# Side-chain changes in a minibinder against a peroxiredoxin family protein from Puia sp.

Target sequence: MGYVTHLIYTPLIAFMALAAETFAQGTPPPAAIMPDFTFRTAPGKTLTPADIPRDKPALIVFVDVDCDHCRQAVQEMNDSAVLLSRVHLYIASLAAAPQLKAFAGKYGPRLKAEWLSDPDARNMVRFNPVRYPAMFLYSPDKRLLDYEDNVETIFRIERSIRAFRRL

Starting binder sequence: SSNMTEEEIIELIEDIMEDIEEVKEYIKNIIENNDPGDEEAIEEIIGAIGEAIRFILFILELRAQLEEKREEKKRQ

Here is the predicted structure of the unmutated complex.
């Protein structure tokens, strides 16, 4: 009578196989290739991947305007002008444009970034960030160099920006 | 990578020292291009000093890592 044994062990074997796949493979970083996005930046104006200059890496940061880690990371970036001059900086949020502008003015008033409102999440879903803030560093060839999320500092991204500089 | 070789640590320290020199040039340019007492220029200088301090703290952390690797080598 193998049918009773088959019914009991099949769900267990499937669970163990799924768990082994999870342990054997780390979760891949979101958006390993820069996705095709279209942010609306002003009436009649957009930002697409083709609009990003290719002379240095692009740093794309997703923030939640109500997130403590996001506020602190933006404040640190606001005081990191020399480091961040090495990237094209974009800061995106699901917040509507007025709320994002208020956040930028309060926590990043000296920060030289393009601030990108994405309230319908059309572009955010293409990146699929896990936690906020989510930081995506892309090479000029639009390949992901580094990803960091749910941190209040740019320390790890800073190391990756410097590593690219030596190439 | 969080597991850097001794050579990688030394190279990173050298990069950060160059960044500190760039911060010094950035501050000098602010001073040269603004009137004394310009409040926005003063705030920008204070921010740049903060950036330099963070770079110095990062170098101290890296030097501690480098010393740890050298001590491990001596014990072998």

All structures are computed, and every effect on binding is inferred from those modelled complexes rather than measured.

## Binder helix 1 and position 54

Computationally, the binder carrying glycine in place of Ser2 (amino-terminal loop), asparagine in place of Asp15 (helix 1) and tyrosine in place of Arg54 (helix 2) binds less favorably than the template, the best design so far and here the starting one. Neither is placed reliably on the target, so contacts cannot explain the difference.

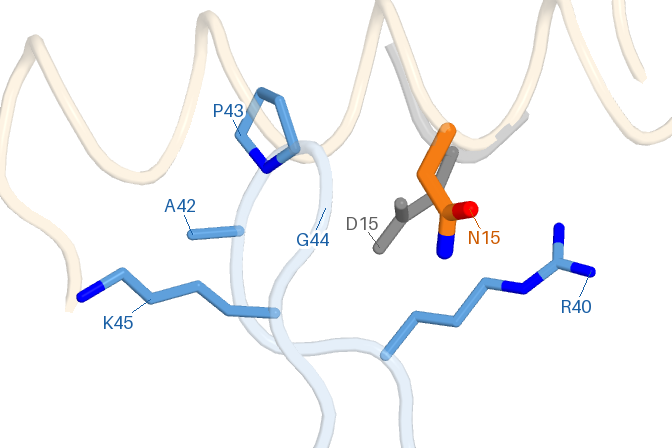
Asparagine in place of binder Asp15 near target Arg40, Ala42 and Lys45, with the old binder superposed on the new pose (old side chain gray, new orange, target blue). Only one of the repeated predictions is pictured each time, with dashes for its possible hydrogen bonds; the discussion ignores those that don't recur across predictions.

The predicted effect of isoleucine in place of Glu18 and tyrosine in place of Asp19 is detrimental. Helix 1 loses two negative charges, and the binding mode remains uncertain.

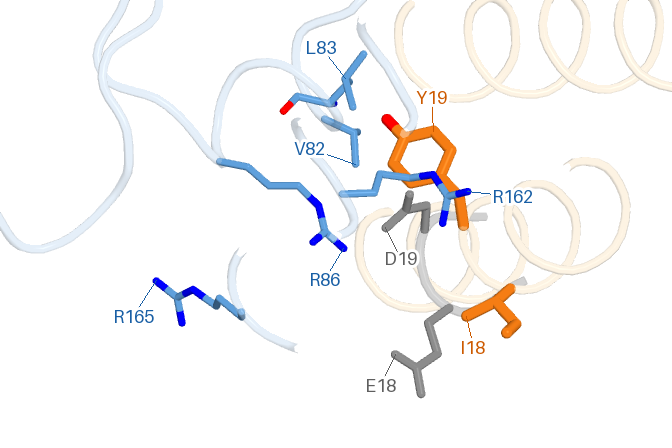
Isoleucine and tyrosine in place of binder Glu18 and Asp19, with target Val82, Arg86, Arg162 and Arg165.

With isoleucine alone in place of Asp19, modelled affinity slips. This hydrophobic side chain yields no dependable complex either.

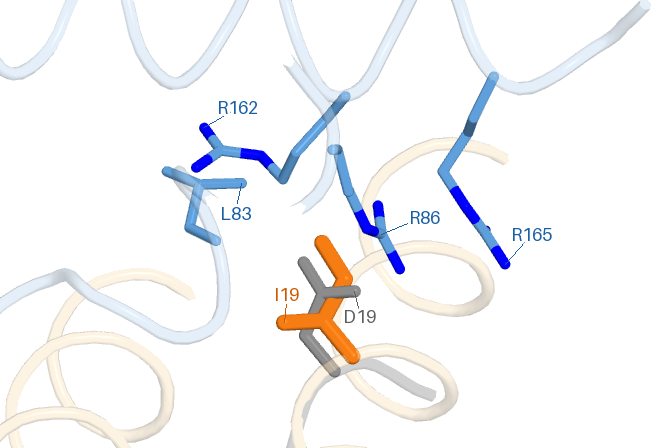
Isoleucine in place of binder Asp19, with target Leu83, Arg86, Arg162 and Arg165.

With asparagine in place of Asp19, the predicted association seems to deteriorate. Asparagine keeps aspartate's size but not its charge, so the charge may matter, although this mutant also lacks a settled position.

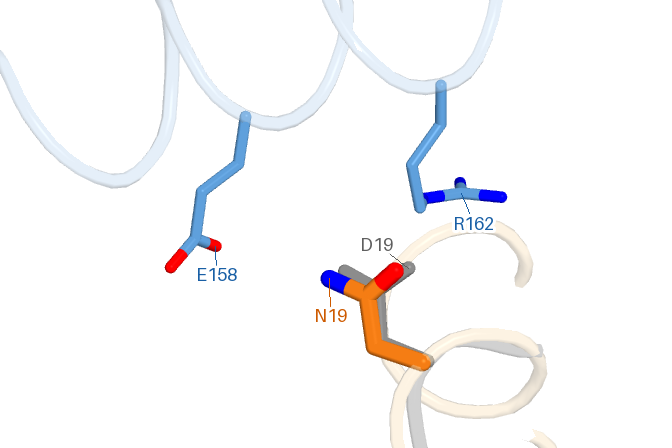
Asparagine in place of binder Asp19 near target Glu158 and Arg162, with the old binder superposed on the new pose.

The mutant with tryptophan in place of Ser2, alanine in place of Val23 (helix 1) and leucine in place of Arg54 is computed to bind less well than the template. There are again no trustworthy contacts to interpret, and the starting design remains the template.

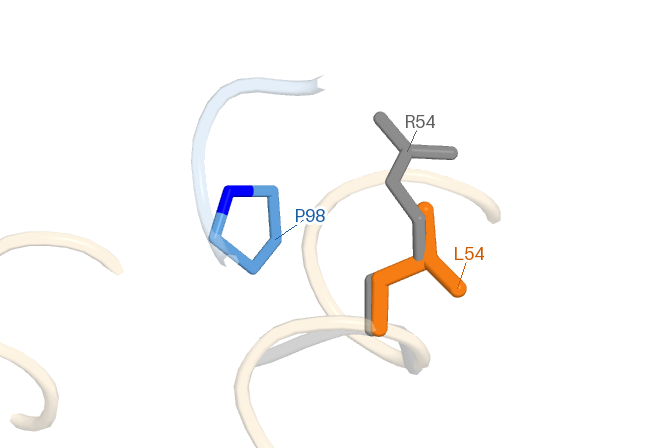
Leucine in place of binder Arg54 near target Pro98, with the old binder superposed on the new pose.

## The binder's amino terminus and helix 2

The computed effect of methionine in place of Ser1, glutamate in place of Ser2 and aspartate in place of Glu44 (helix 2) is strongly favorable. A well-defined complex appears, in which Met1 rests against target Phe155, Glu2 grazes target Arg159, and Asp44 forms a salt bridge with target Arg110. Pairing a hydrophobic chain with a ring and acids with arginines makes chemical sense, but no single change can be credited. This mutant becomes the template.

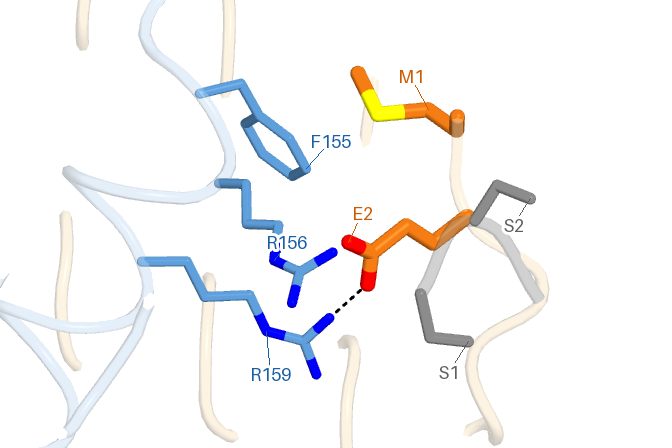
Methionine and glutamate in place of binder Ser1 and Ser2 near target Phe155, Arg156 and Arg159, with the old binder superposed on the new pose.

Where isoleucine is put in place of Glu51 in helix 2, predicted affinity falls steeply. In the template, Glu51 lies against target Asp79, Ser80 and Val82, hydrogen-bonds to the target backbone at Ala81, Val82 and Leu83, and pairs with target Arg110. Backbone amides are good partners for a carboxylate, and an isoleucine side chain can make none of these polar bonds. That probably explains why the mutant has no defined binding mode.

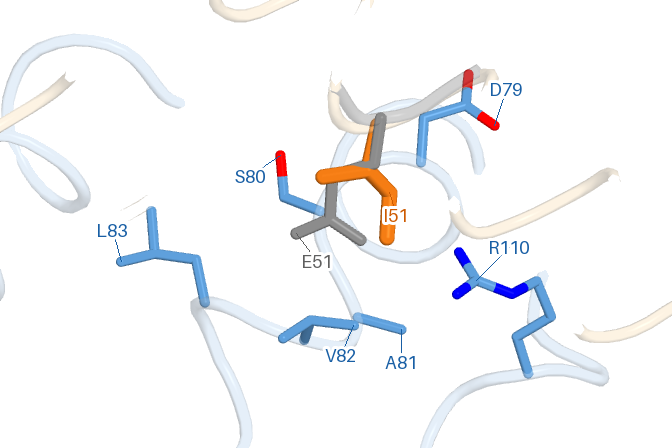
Isoleucine in place of binder Glu51, superposed on the earlier pose, with target Asp79 through Leu83 and Arg110.

With tyrosine in place of Glu2 and tryptophan in place of Ala48 (helix 2), the modelled association seems to deteriorate sharply. The original residues only skim target Arg159 and Arg110, respectively, yet the mutant cannot be placed reliably. Tryptophan may crowd Arg110, the partner of binder Glu51, though the lost charge at position 2 could also contribute.

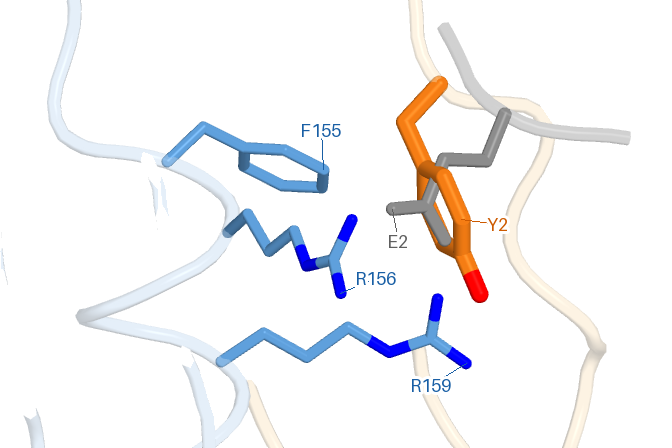
Tyrosine in place of binder Glu2, superposed on the earlier pose, with target Phe155, Arg156 and Arg159.

## Both binder helices and the target surface around Arg162

Computationally, the binder carrying glutamine in place of Glu11 (helix 1) and tyrosine in place of Phe55 (helix 2) compares favorably with the template. Gln11 still lies against target Arg166 but gives up the salt bridge. Phe55 was in close contact with target Leu83, whereas Tyr55 brushes target Ser80, Leu83 and Arg162. Elsewhere, binder Glu22 gains contact with target Arg165, binder Met4 and Ile16 leave target Arg159 and Arg162, and binder Asp44 loses its salt bridge. These contacts do not readily explain the gain. Both changes are carried forward.

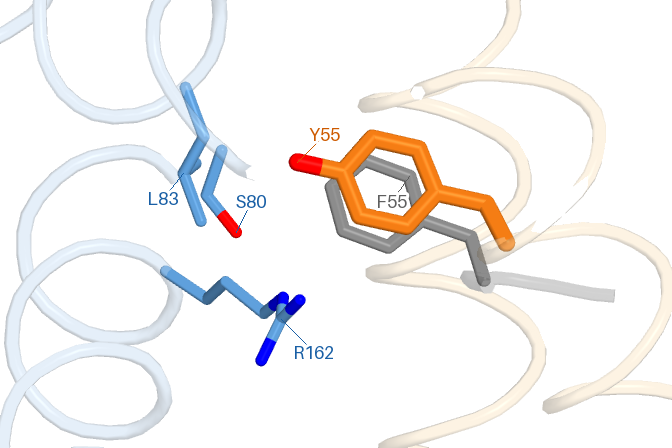
Tyrosine in place of binder Phe55, with target Ser80, Leu83 and Arg162.

The predicted effect of glutamate in place of Asp15 and alanine in place of Val23 is severely detrimental. Binder Asp15 sits against target Arg162 and Arg166, forms a salt bridge with the latter, and has a backbone hydrogen bond with target Arg165. Binder Val23 makes hydrophobic contact with target Val82. The longer acid, the smaller hydrophobic group or both may spoil the fit, and the binding mode becomes uncertain.

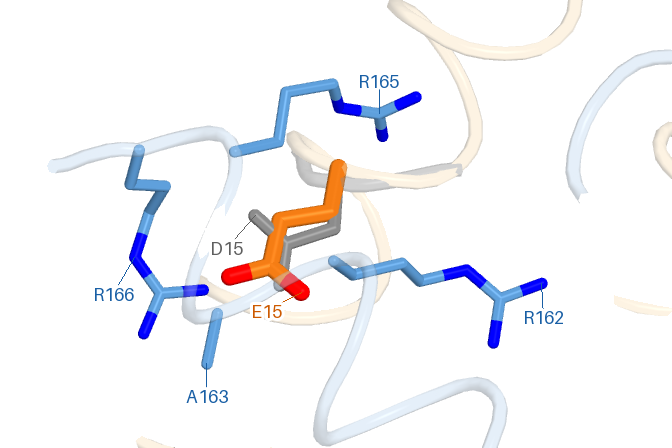
Glutamate in place of binder Asp15, superposed on the earlier pose, with target Arg162, Arg165 and Arg166.

Where lysine is put in place of Arg54, computed affinity climbs. Both residues lie against target Asp79 and hydrogen-bond to its backbone and to target Ser80. The slimmer lysine may fit more easily, but the unchanged contacts leave the reason open. Lys54 joins the template.

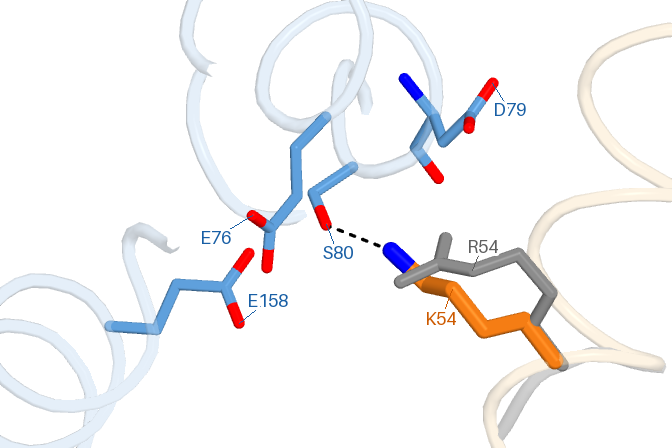
Lysine in place of binder Arg54, with target Glu76, Asp79, Ser80 and Glu158.

With glutamate in place of Gln11, arginine in place of Lys54 and methionine in place of Arg63 (helix 2), the predicted association seems to weaken greatly. Glu11 makes only slight contact with target Arg166, Arg54 keeps lysine's contacts, and neither residue at position 63 steadily engages the target. Reversing the lysine change probably contributes, but the contacts hardly account for so large a loss.

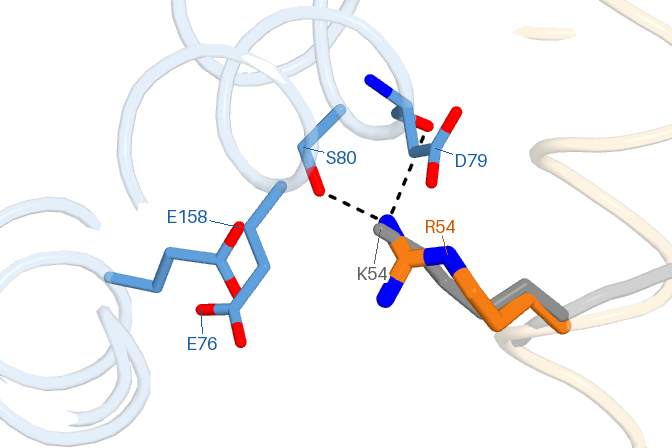
Arginine in place of binder Lys54, with target Glu76, Asp79, Ser80 and Glu158.

The mutant with isoleucine in place of Leu12 (helix 1), glutamate in place of Asp15 and lysine in place of Glu51 is computed to bind far less well than the template. No dependable complex remains. Lysine puts a positive charge where Glu51 met the target backbone and Arg110, which makes it a likely cause. However, the changes also affect Leu12's contact with target Phe155 and Asp15's contacts with the target arginines.

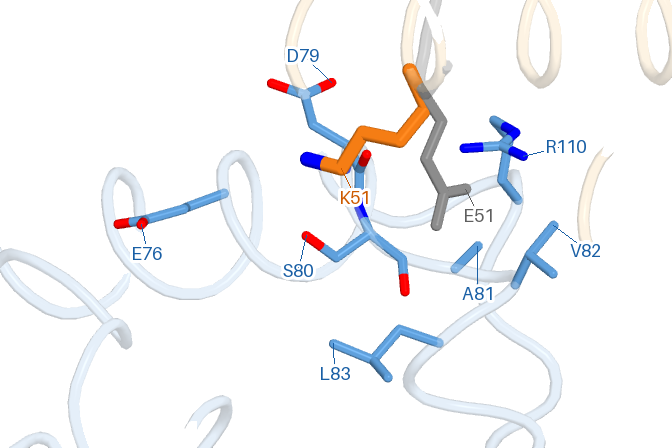
Lysine in place of binder Glu51, superposed on the earlier pose, with target Asp79 through Leu83 and Arg110.

The modelled effect of asparagine in place of Thr5 (amino-terminal loop), serine in place of Ala48 and asparagine in place of Tyr55 is detrimental. Position 5 has no steady target contact either way. Ser48 and Asn55 turn glancing contacts into hydrogen bonds with target Arg110 and Arg162, respectively, and binder Glu2, Leu12 and Ile16 also gain contacts. However, binder Asp15 and Glu18 lose their packing with target Arg162 and Arg165, and binder Lys54 loses its bond to the backbone of target Asp79. The new bonds apparently do not make up for this rearrangement.

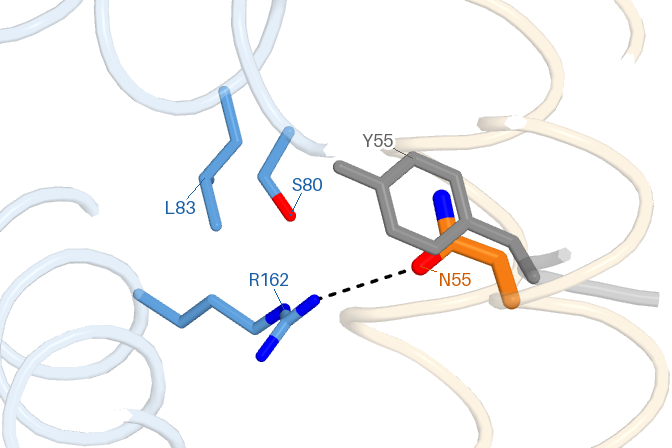
Asparagine in place of binder Tyr55, with target Ser80, Leu83 and Arg162.

## The flanks at target Val82 and Arg166

Where aspartate is put in place of Tyr26 in helix 1, predicted affinity drops sharply. The tyrosine rests on target Val82, which the short, charged aspartate scarcely reaches. Binder Lys54 gains a salt bridge with target Glu158, but binder Gln11 and Asp15 lose their packing with target Arg166, and Asp15 loses its backbone bond with target Arg165. The ring therefore seems both to cover a hydrophobic spot and to keep helix 1 seated.

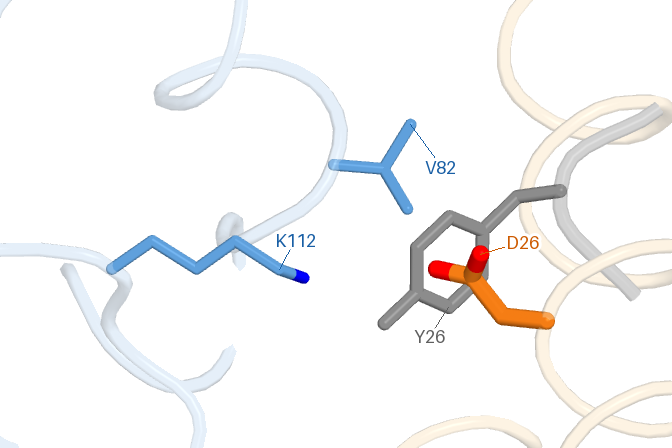
Aspartate in place of binder Tyr26, with target Val82 and Lys112.

With serine in place of Glu8 (helix 1), methionine in place of Ala48 and serine in place of Lys54, the computed association seems to deteriorate severely. Glu8 and Ala48 had only light contact with target Arg159 and Arg110, and the mutant has no settled position. Serine may be too short to bond with target Asp79 and Ser80, and methionine, like tryptophan earlier, may crowd Arg110.

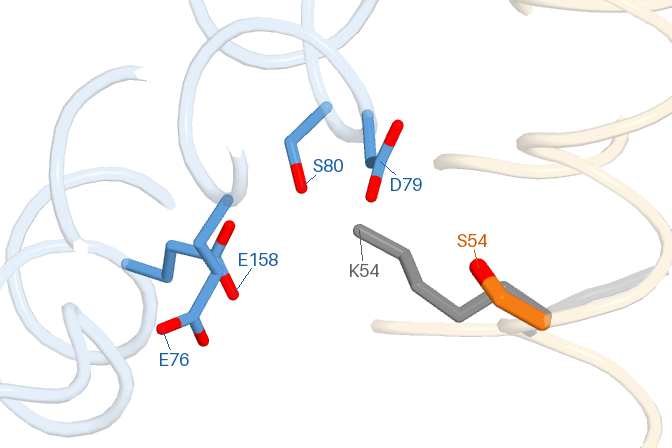
Serine in place of binder Lys54, superposed on the earlier pose, with target Glu76, Asp79, Ser80 and Glu158.

Computationally, the binder carrying glutamate in place of Asp15 and methionine in place of Asp44 compares unfavorably with the template. Glu15 merely grazes target Arg162 and loses aspartate's bonds with target Arg165 and Arg166. Binder Gln11 and Glu18 also lose contact with those arginines. Position 44 has no steady target contact before or after, so the longer acid is the likelier cause, although it is never tested alone.

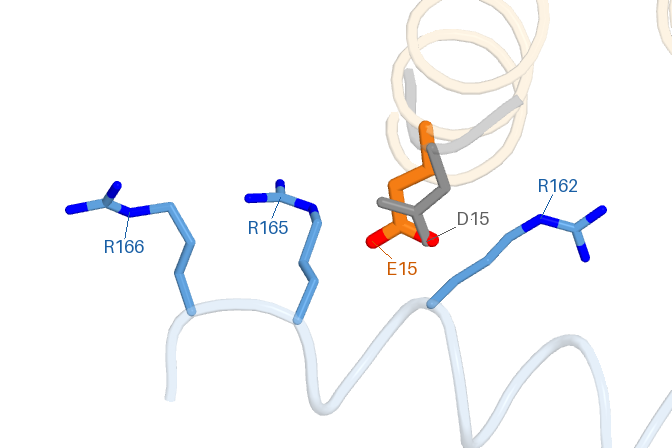
Glutamate in place of binder Asp15, with target Arg162, Arg165 and Arg166.

## The interface as a whole

The best design carries Met1, Glu2, Gln11, Asp44, Lys54 and Tyr55. Its complex is confidently modelled, and it is predicted to bind far better than the starting design.

Final binder sequence: MENMTEEEIIQLIEDIMEDIEEVKEYIKNIIENNDPGDEEAIEDIIGAIGEAIKYILFILELRAQLEEKREEKKRQ

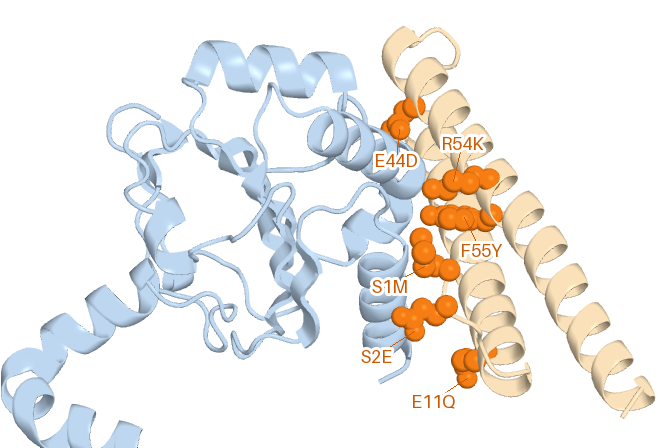
The final complex, with the target pale blue, the binder pale orange and side chains that differ from the start as orange spheres.

The predictions favor acids on binder helix 1 facing the target's arginines. Asp15 pairs with target Arg166, Asp19 with target Arg162 and Arg165, and Glu22 with target Arg86 and Arg165, while binder Gln11 and Glu18 add packing. On helix 2, they favor glutamate at position 51 for the target's Ala81 to Leu83 backbone and Arg110, and lysine over arginine at position 54 for target Asp79 and Ser80. Hydrophobic contacts complete the interface, with binder Val23 and Tyr26 on target Val82, and binder Leu12 and Phe58 on target Phe155.

The predictions argue most clearly against removing the acid at binder position 51 or exchanging the ring at 26 for aspartate. More tentatively, they disfavor an uncharged residue at 19, a longer acid at 15 and bulk at 48. An added hydrogen bond or salt bridge is not expected to help if it displaces these established contacts.